# Design review: a minibinder for a Cellvibrionales anti-anti-sigma factor

The target is an anti-anti-sigma factor from Cellvibrionales.

Target sequence: MSSGKILVYDDAGNYLLKLTGDVRVTLCGTLNRHMDMIFGSRMVNQVVIDMMEAECLDSTTLGILAKLGFHCRREYGVDAKIFCHNPSILRMLEVMGFDEIFDIFDQDIGKSVATIALEPITSEDAEIRRQVLEAHKTLIELCPENNAQFYDLINALESSS

Starting binder: MKEYIKKLIEFVLKNYGDEEILIDVVDHLDLAIFNGAGAEELIEYFEKERKEVYEEFKKYLKQ

Here is the predicted structure of the unmutated complex.
Amino acid sequence: MSSGKILVYDDAGNYLLKLTGDVRVTLCGTLNRHMDMIFGSRMVNQVVIDMMEAECLDSTTLGILAKLGFHCRREYGVDAKIFCHNPSILRMLEVMGFDEIFDIFDQDIGKSVATIALEPITSEDAEIRRQVLEAHKTLIELCPENNAQFYDLINALESSS
Amino acid sequence: MKEYIKKLIEFVLKNYGDEEILIDVVDHLDLAIFNGAGAEELIEYFEKERKEVYEEFKKYLKQ
């Protein structure tokens, strides 16, 4: 399993986010920090999430991406695009309800752009717990019926006393 | 079985909330997408790989 990387491209409101290898909870701080840049933008024309080289994505990563998808729809009126061919990842996207807020393509994006790899950041345990909690609440919002397995996790993270 | 797993998750995240444990809990819950049995594998994981935590959980259940 390759260590995960997050690569980005940003040009005049056209954003590309490329995920490679094994992108899980350990990268959630890095991913969320980059999402804050998009969340703060006054204009977004297109958001592309390139998963063609992703080997494993966990539900925390997917929940953060769902938050991005909701934001793009609500604030900019655009549906972000996902490019992915890995059958296991495509199954997770389908089950979690991603087709409700993303346009999903099983093909290469057909275009090469110069991406920059984001440096991993270290987050405190409390911040990681908050990001995991928020990600899974977002998955519940996206498709409550299909993501109900996460209620115990959410309740445990909220009931720390 | 569902109640046991719920109690395990609650106990572990309340008392041992580091990043590595969160990764393992999330990973095993994600397995339910593929086989529906991922939660039972969480019990096996703690019993074999996090034995000290699992023994404390069993003591907690006896209270």

Every structure and outcome here comes from computational prediction rather than measurement.

## Round 1: L22F

Binder Leu22, in helix 2, rests against target Arg129 and Val132. With L22F, the predicted complex seems far more loosely bound than the starting design, which remains the parent. No reliable pose emerges, perhaps because the rigid ring is too bulky for the space leucine fills.

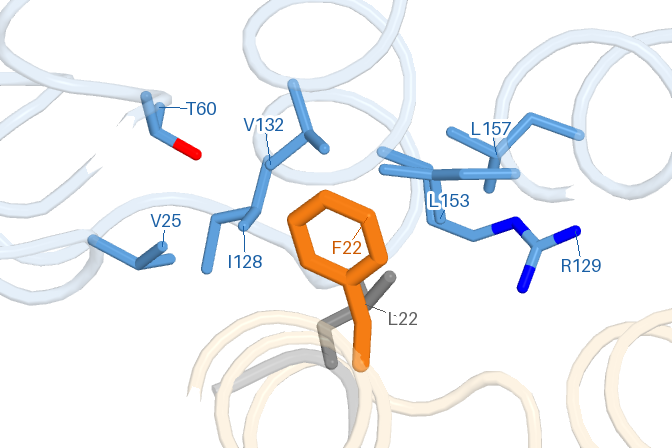
L22F overlaid on the parent's pose near target Arg129 and Val132, with the old side chain gray, the new one orange and target residues blue. These views use one predicted model apiece and draw its polar contacts as dashes; some don't hold up in repeat predictions, and the text doesn't count them.

## Round 2: G17L

Gly17, in a binder loop, only grazes target Asp125 and Arg129. G17L yields a binder predicted to grip less firmly than the parent. Leucine packs against Arg129, but that arginine loses its backbone hydrogen bond with binder Leu13 and its contact with binder Leu22, possibly a poor trade.

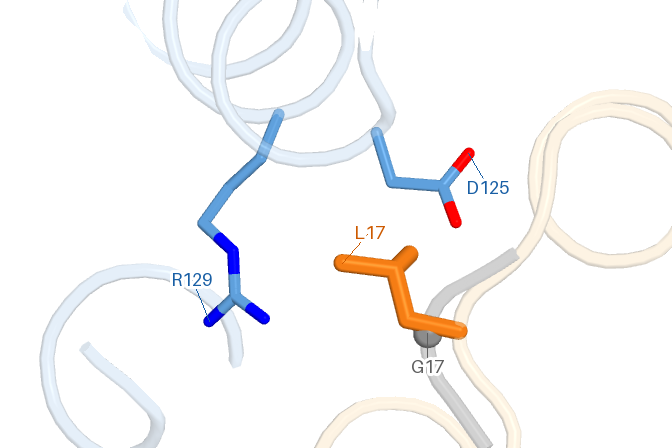
G17L beside target Asp125 and Arg129.

## Round 3: K6Y

Binder Lys6, in helix 1, lies against target Asp152. Relative to the parent, K6Y makes an equivalent binder in the prediction and is not kept. Tyrosine retains Asp152, reaches target Asn155 and Ala156, and hydrogen-bonds to Ser159, but the extra contacts bring no evident benefit.

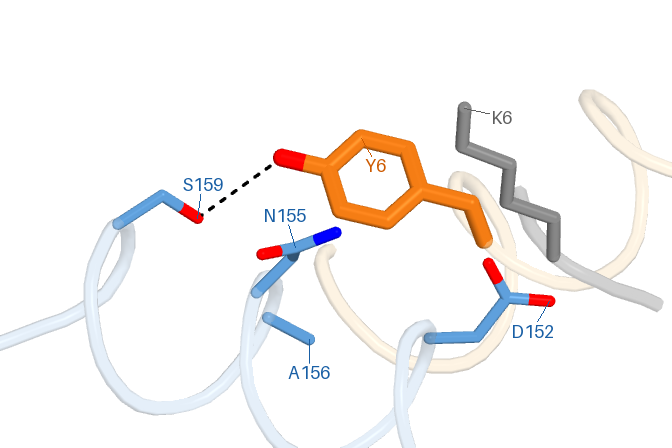
K6Y with target Asp152, Asn155, Ala156 and Ser159.

## Round 4: L22Q

This replacement puts a polar amide where binder Leu22 meets target Arg129 and Val132. L22Q seems to diminish predicted affinity sharply. The binder cannot be placed with confidence; burying an amide against valine is probably costly.

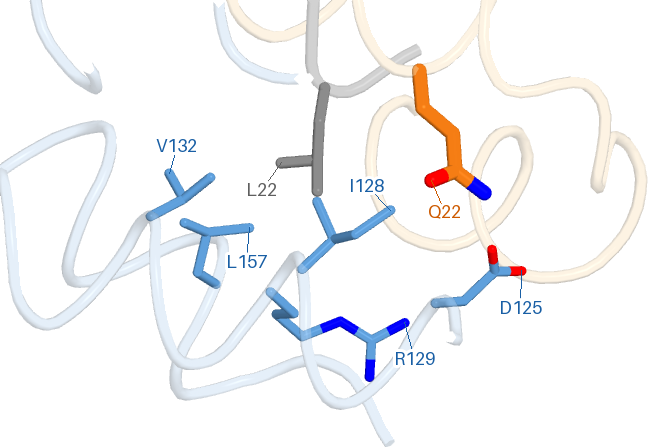
L22Q near target Ile128, Arg129 and Val132.

## Round 5: D18H

Binder Asp18, in the loop, makes only marginal contact with target Asp125. The prediction marks D18H as affinity-reducing. Histidine is just as peripheral, so the contacts do not explain the loss.

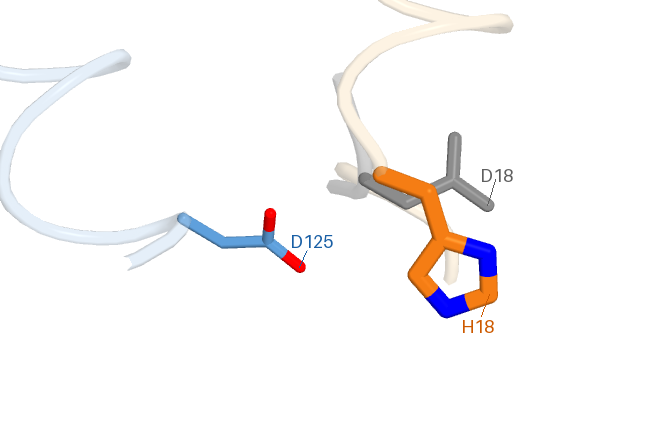
D18H beside target Asp125.

## Round 6: L13K

Binder Leu13, in helix 1, packs against target Ala156 and Leu157, and its backbone hydrogen-bonds to Arg129. With L13K, the modelled complex seems much more loosely bound. No dependable pose remains, plausibly because a charge now faces a nonpolar patch.

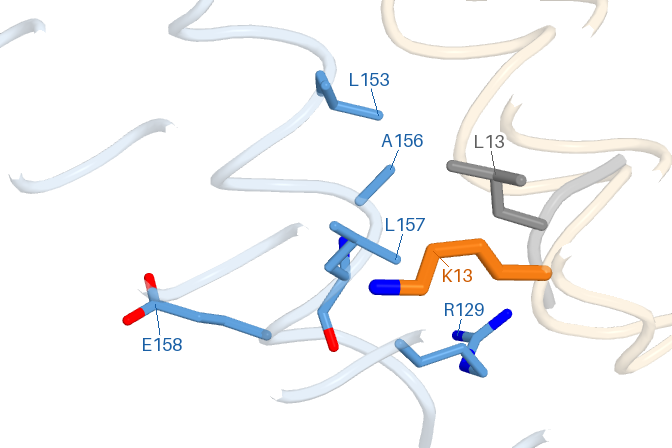
L13K overlaid on the parent's pose near target Arg129, Ala156 and Leu157.

## Round 7: E19D

Binder Glu19, in helix 2, leans on target Ile128. E19D yields a binder expected to grip far less firmly than the parent. Its placement is uncertain. Losing a methylene may remove nonpolar contact and draw the charge closer to Ile128.

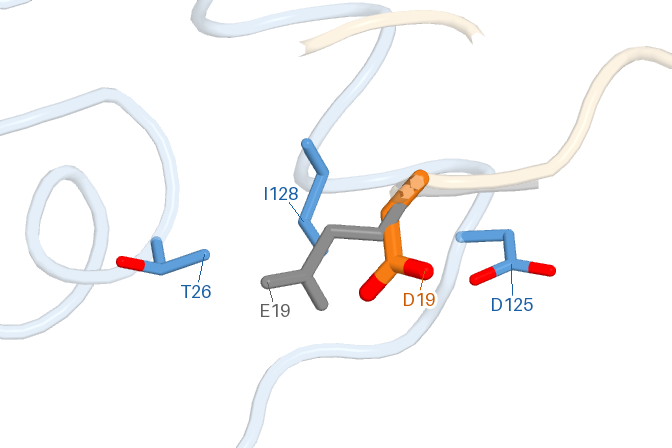
E19D with target Thr26, Asp125 and Ile128.

## Round 8: E19V

The same binder glutamate, against target Ile128, becomes a small hydrophobic residue. Relative to the parent, E19V makes a better predicted binder, which becomes the new parent. Valine keeps the Ile128 contact, and binder Val26 gains one with target Leu153. Together with E19D, this suggests that Ile128 prefers hydrocarbon to a nearby carboxylate.

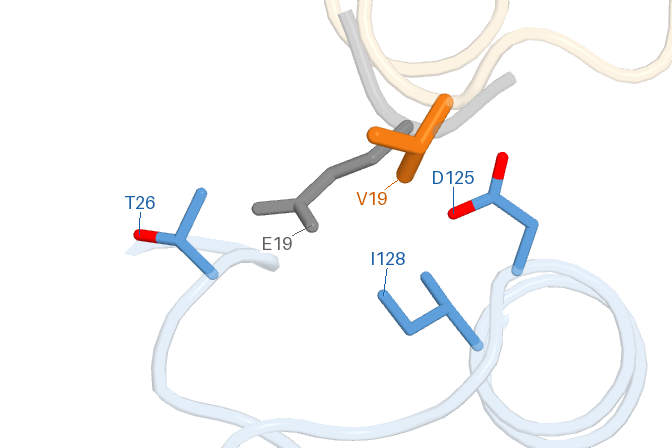
E19V with target Thr26, Asp125 and Ile128.

## Round 9: L22D

In this parent, binder Leu22 touches target Arg129, Val132 and Leu157. L22D seems to diminish computed affinity greatly, and no convincing pose is found. Any attraction to Arg129 probably cannot repay the cost of burying a charge beside two hydrophobic residues.

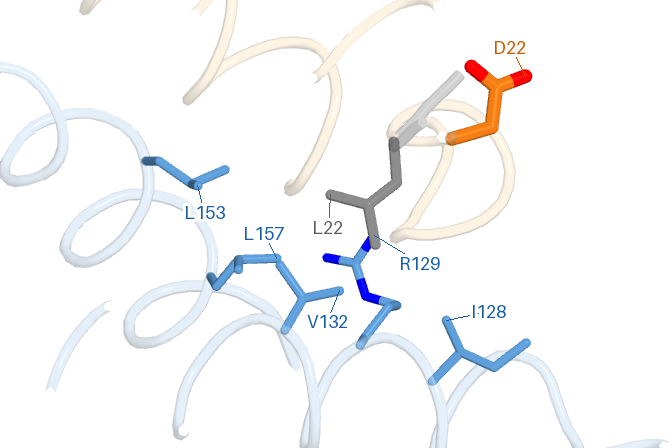
L22D overlaid on the parent's pose near target Arg129, Val132 and Leu157.

## Round 10: G17K

Binder Gly17 still only brushes target Asp125 and Arg129. G17K is predicted to be affinity-enhancing and joins E19V in the parent. Lysine hydrogen-bonds to the backbone of target Ser160, which the side chain of leucine cannot do. That bond may outweigh the like charge of nearby Arg129.

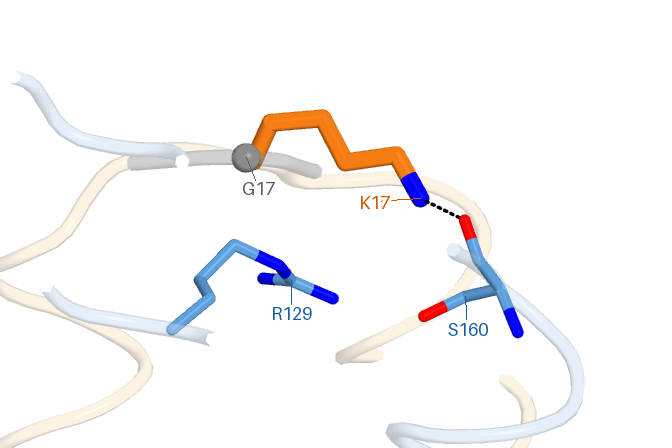
G17K with target Arg129 and Ser160.

## Round 11: K6I

Binder Lys6, against target Asp152, gives way to a branched hydrophobic residue. With K6I, the predicted complex seems more loosely bound. Isoleucine still touches Asp152, but among other shifts, binder Ile9 loses that aspartate and binder Leu13 loses target Ala156. Branching near the backbone may change how helix 1 sits.

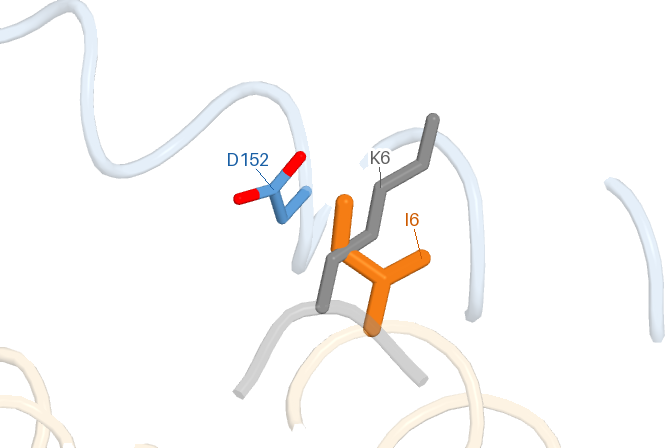
K6I beside target Asp152.

## Round 12: I33A

Binder Ile33, in helix 2, lies against target Gln149 and Phe150 in this parent. I33A yields a binder modelled to grip about as firmly, so the parent stands. Alanine keeps Gln149 but loses Phe150, suggesting that the latter contact contributes little from this position.

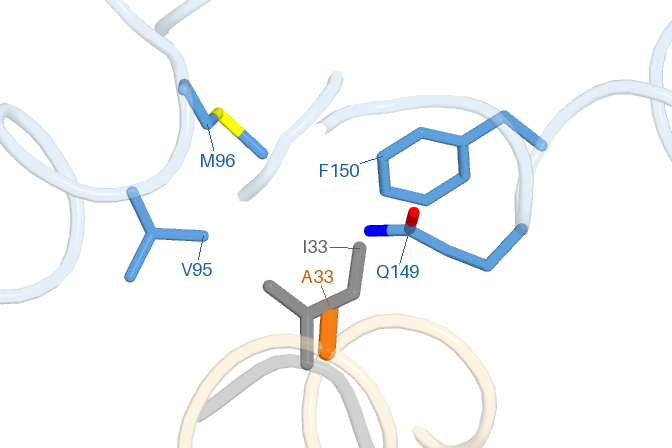
I33A with target Val95, Met96, Gln149 and Phe150.

## Round 13: K6G

This replacement removes the side chain with which binder Lys6 touches target Asp152. Relative to the parent, K6G makes an equivalent predicted binder and is not adopted. Glycine hardly reaches Asp152. Lysine thus appears dispensable, and the K6I penalty more likely comes from isoleucine's shape than from the lost charge.

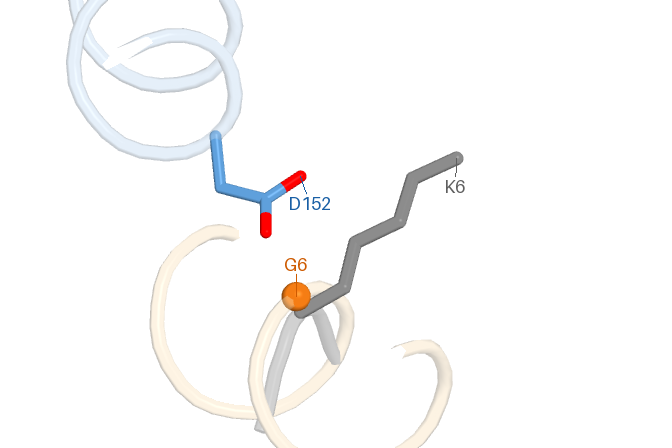
K6G beside target Asp152.

## Round 14: L13Y

An aromatic ring replaces binder Leu13, which contacts target Arg129, Ala156 and Leu157. L13Y seems to diminish predicted affinity severely. Tyrosine packs against target Leu153, Ala156 and Leu157, but the backbone hydrogen bond to Arg129 disappears. Binder Val26 and Leu29 also lose target His136 and Phe150, respectively, as though the ring levers the binder out of position.

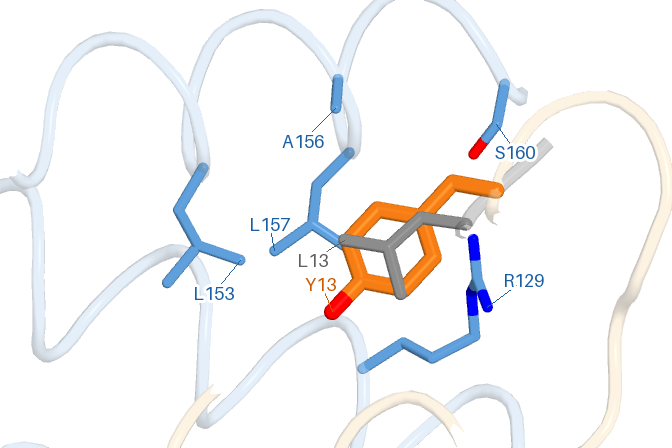
L13Y with target Arg129, Leu153, Ala156 and Leu157.

## Round 15: F34L

Binder Phe34, in helix 2, sits against target Ser88 and Arg91. The computed verdict on F34L is affinity-enhancing, and it is carried forward. Leucine packs against target Arg91 and Met92, and its backbone hydrogen-bonds to Arg91; binder Glu10 also gains contact with target Ala156. The smaller side chain may let this end of the helix settle more snugly.

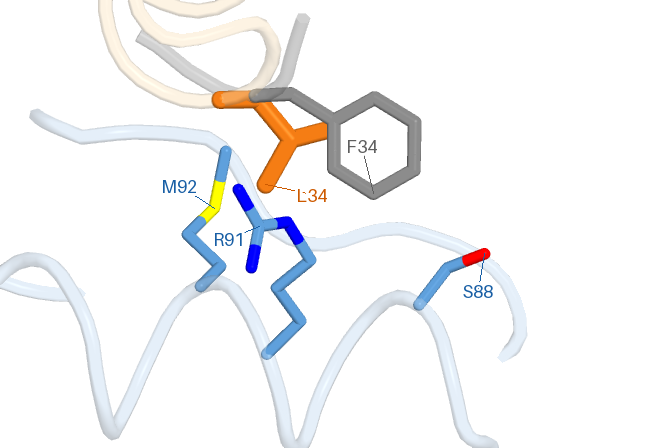
F34L with target Ser88, Arg91 and Met92.

## Round 16: E20G

Binder Glu20, in helix 2, has no persistent contact with the target. With E20G, the modelled complex seems about as tightly bound, and the parent is unchanged. Glycine makes no lasting contact either, and binder Glu10 loses target Ala156 at no apparent cost.

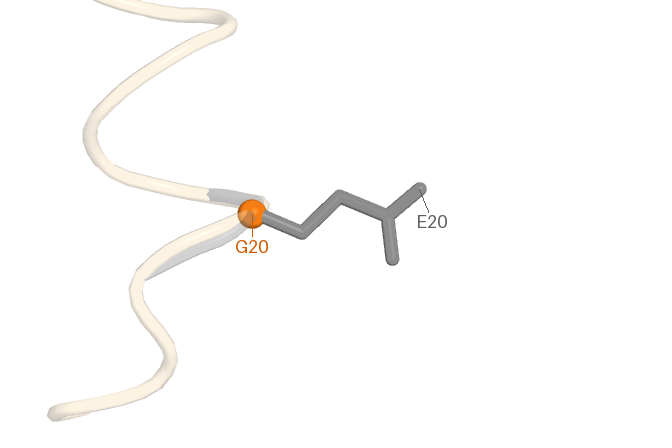
E20G, with no target residue close enough to draw.

## Round 17: D18S

Binder Asp18 has no stable target partner in this parent. D18S yields a binder predicted to grip about as firmly and is not retained. Serine likewise stays clear of the target, which probably accounts for the tolerance but leaves the histidine result unexplained.

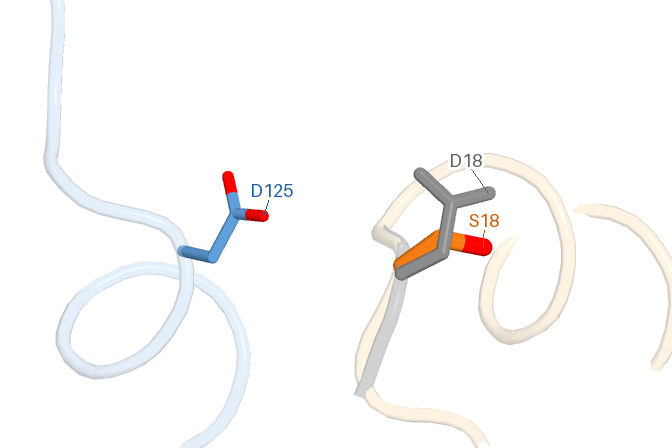
D18S near target Asp125.

## Round 18: E10M

Binder Glu10, in helix 1, touches target Ala156. Relative to the parent, E10M makes an equivalent binder in the prediction and is left out. Methionine keeps Ala156 and adds target Asn155, a contact perhaps too exposed to matter.

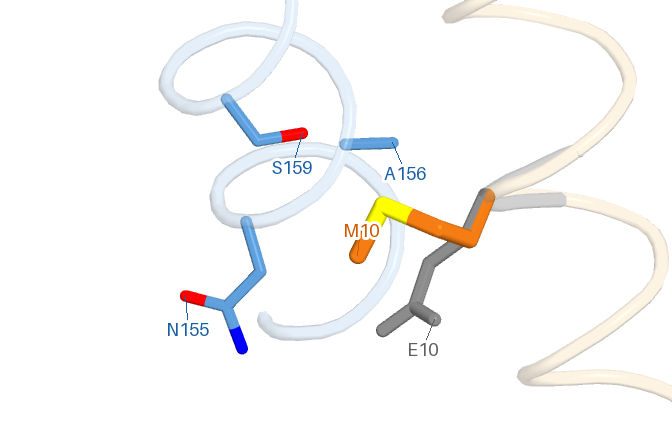
E10M with target Asn155, Ala156 and Ser159.

## The final design

The best design combines G17K, E19V and F34L. It is predicted to bind far better than the starting design, with a confidently modelled interface.

Final binder: MKEYIKKLIEFVLKNYKDVEILIDVVDHLDLAILNGAGAEELIEYFEKERKEVYEEFKKYLKQ

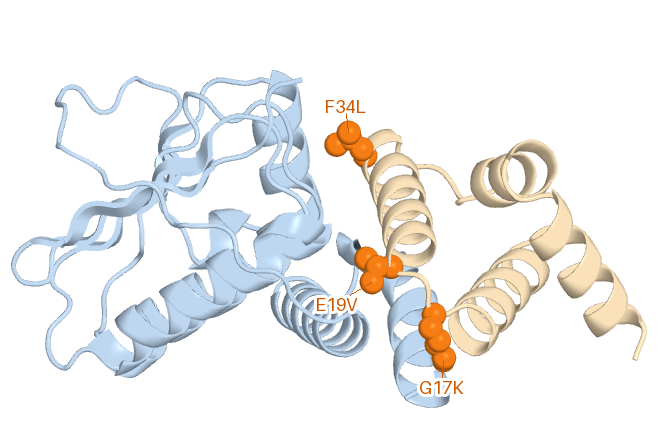
The final complex, with the target pale blue, the binder pale orange and side chains that differ from the start as orange spheres.

## What this target wants

The predictions favor leucine at binder positions 13 and 22, which appear to anchor the interface against target Arg129, Val132, Ala156 and Leu157. They also favor valine at 19 against target Ile128, leucine over phenylalanine at 34 against target Arg91 and Met92, and lysine at 17, where it can donate a hydrogen bond to the backbone of target Ser160.

Other modelled contacts are untested. Binder Ile23 meets target Val25, while binder Val26 and Leu29 cover target His136, Phe150 and Leu153. Binder Asp27 forms a salt bridge with target Arg24, and binder Asp30 hydrogen-bonds to target Ser59.

Binder positions 10, 20 and 33 each tolerate the one replacement tried, and position 6 accepts tyrosine or glycine, all without predicted gain. The predictions argue most strongly against aromatic or charged residues at 13 and 22, glutamine at 22 and aspartate at 19. They also disfavor isoleucine at 6, leucine at 17 and histidine at 18.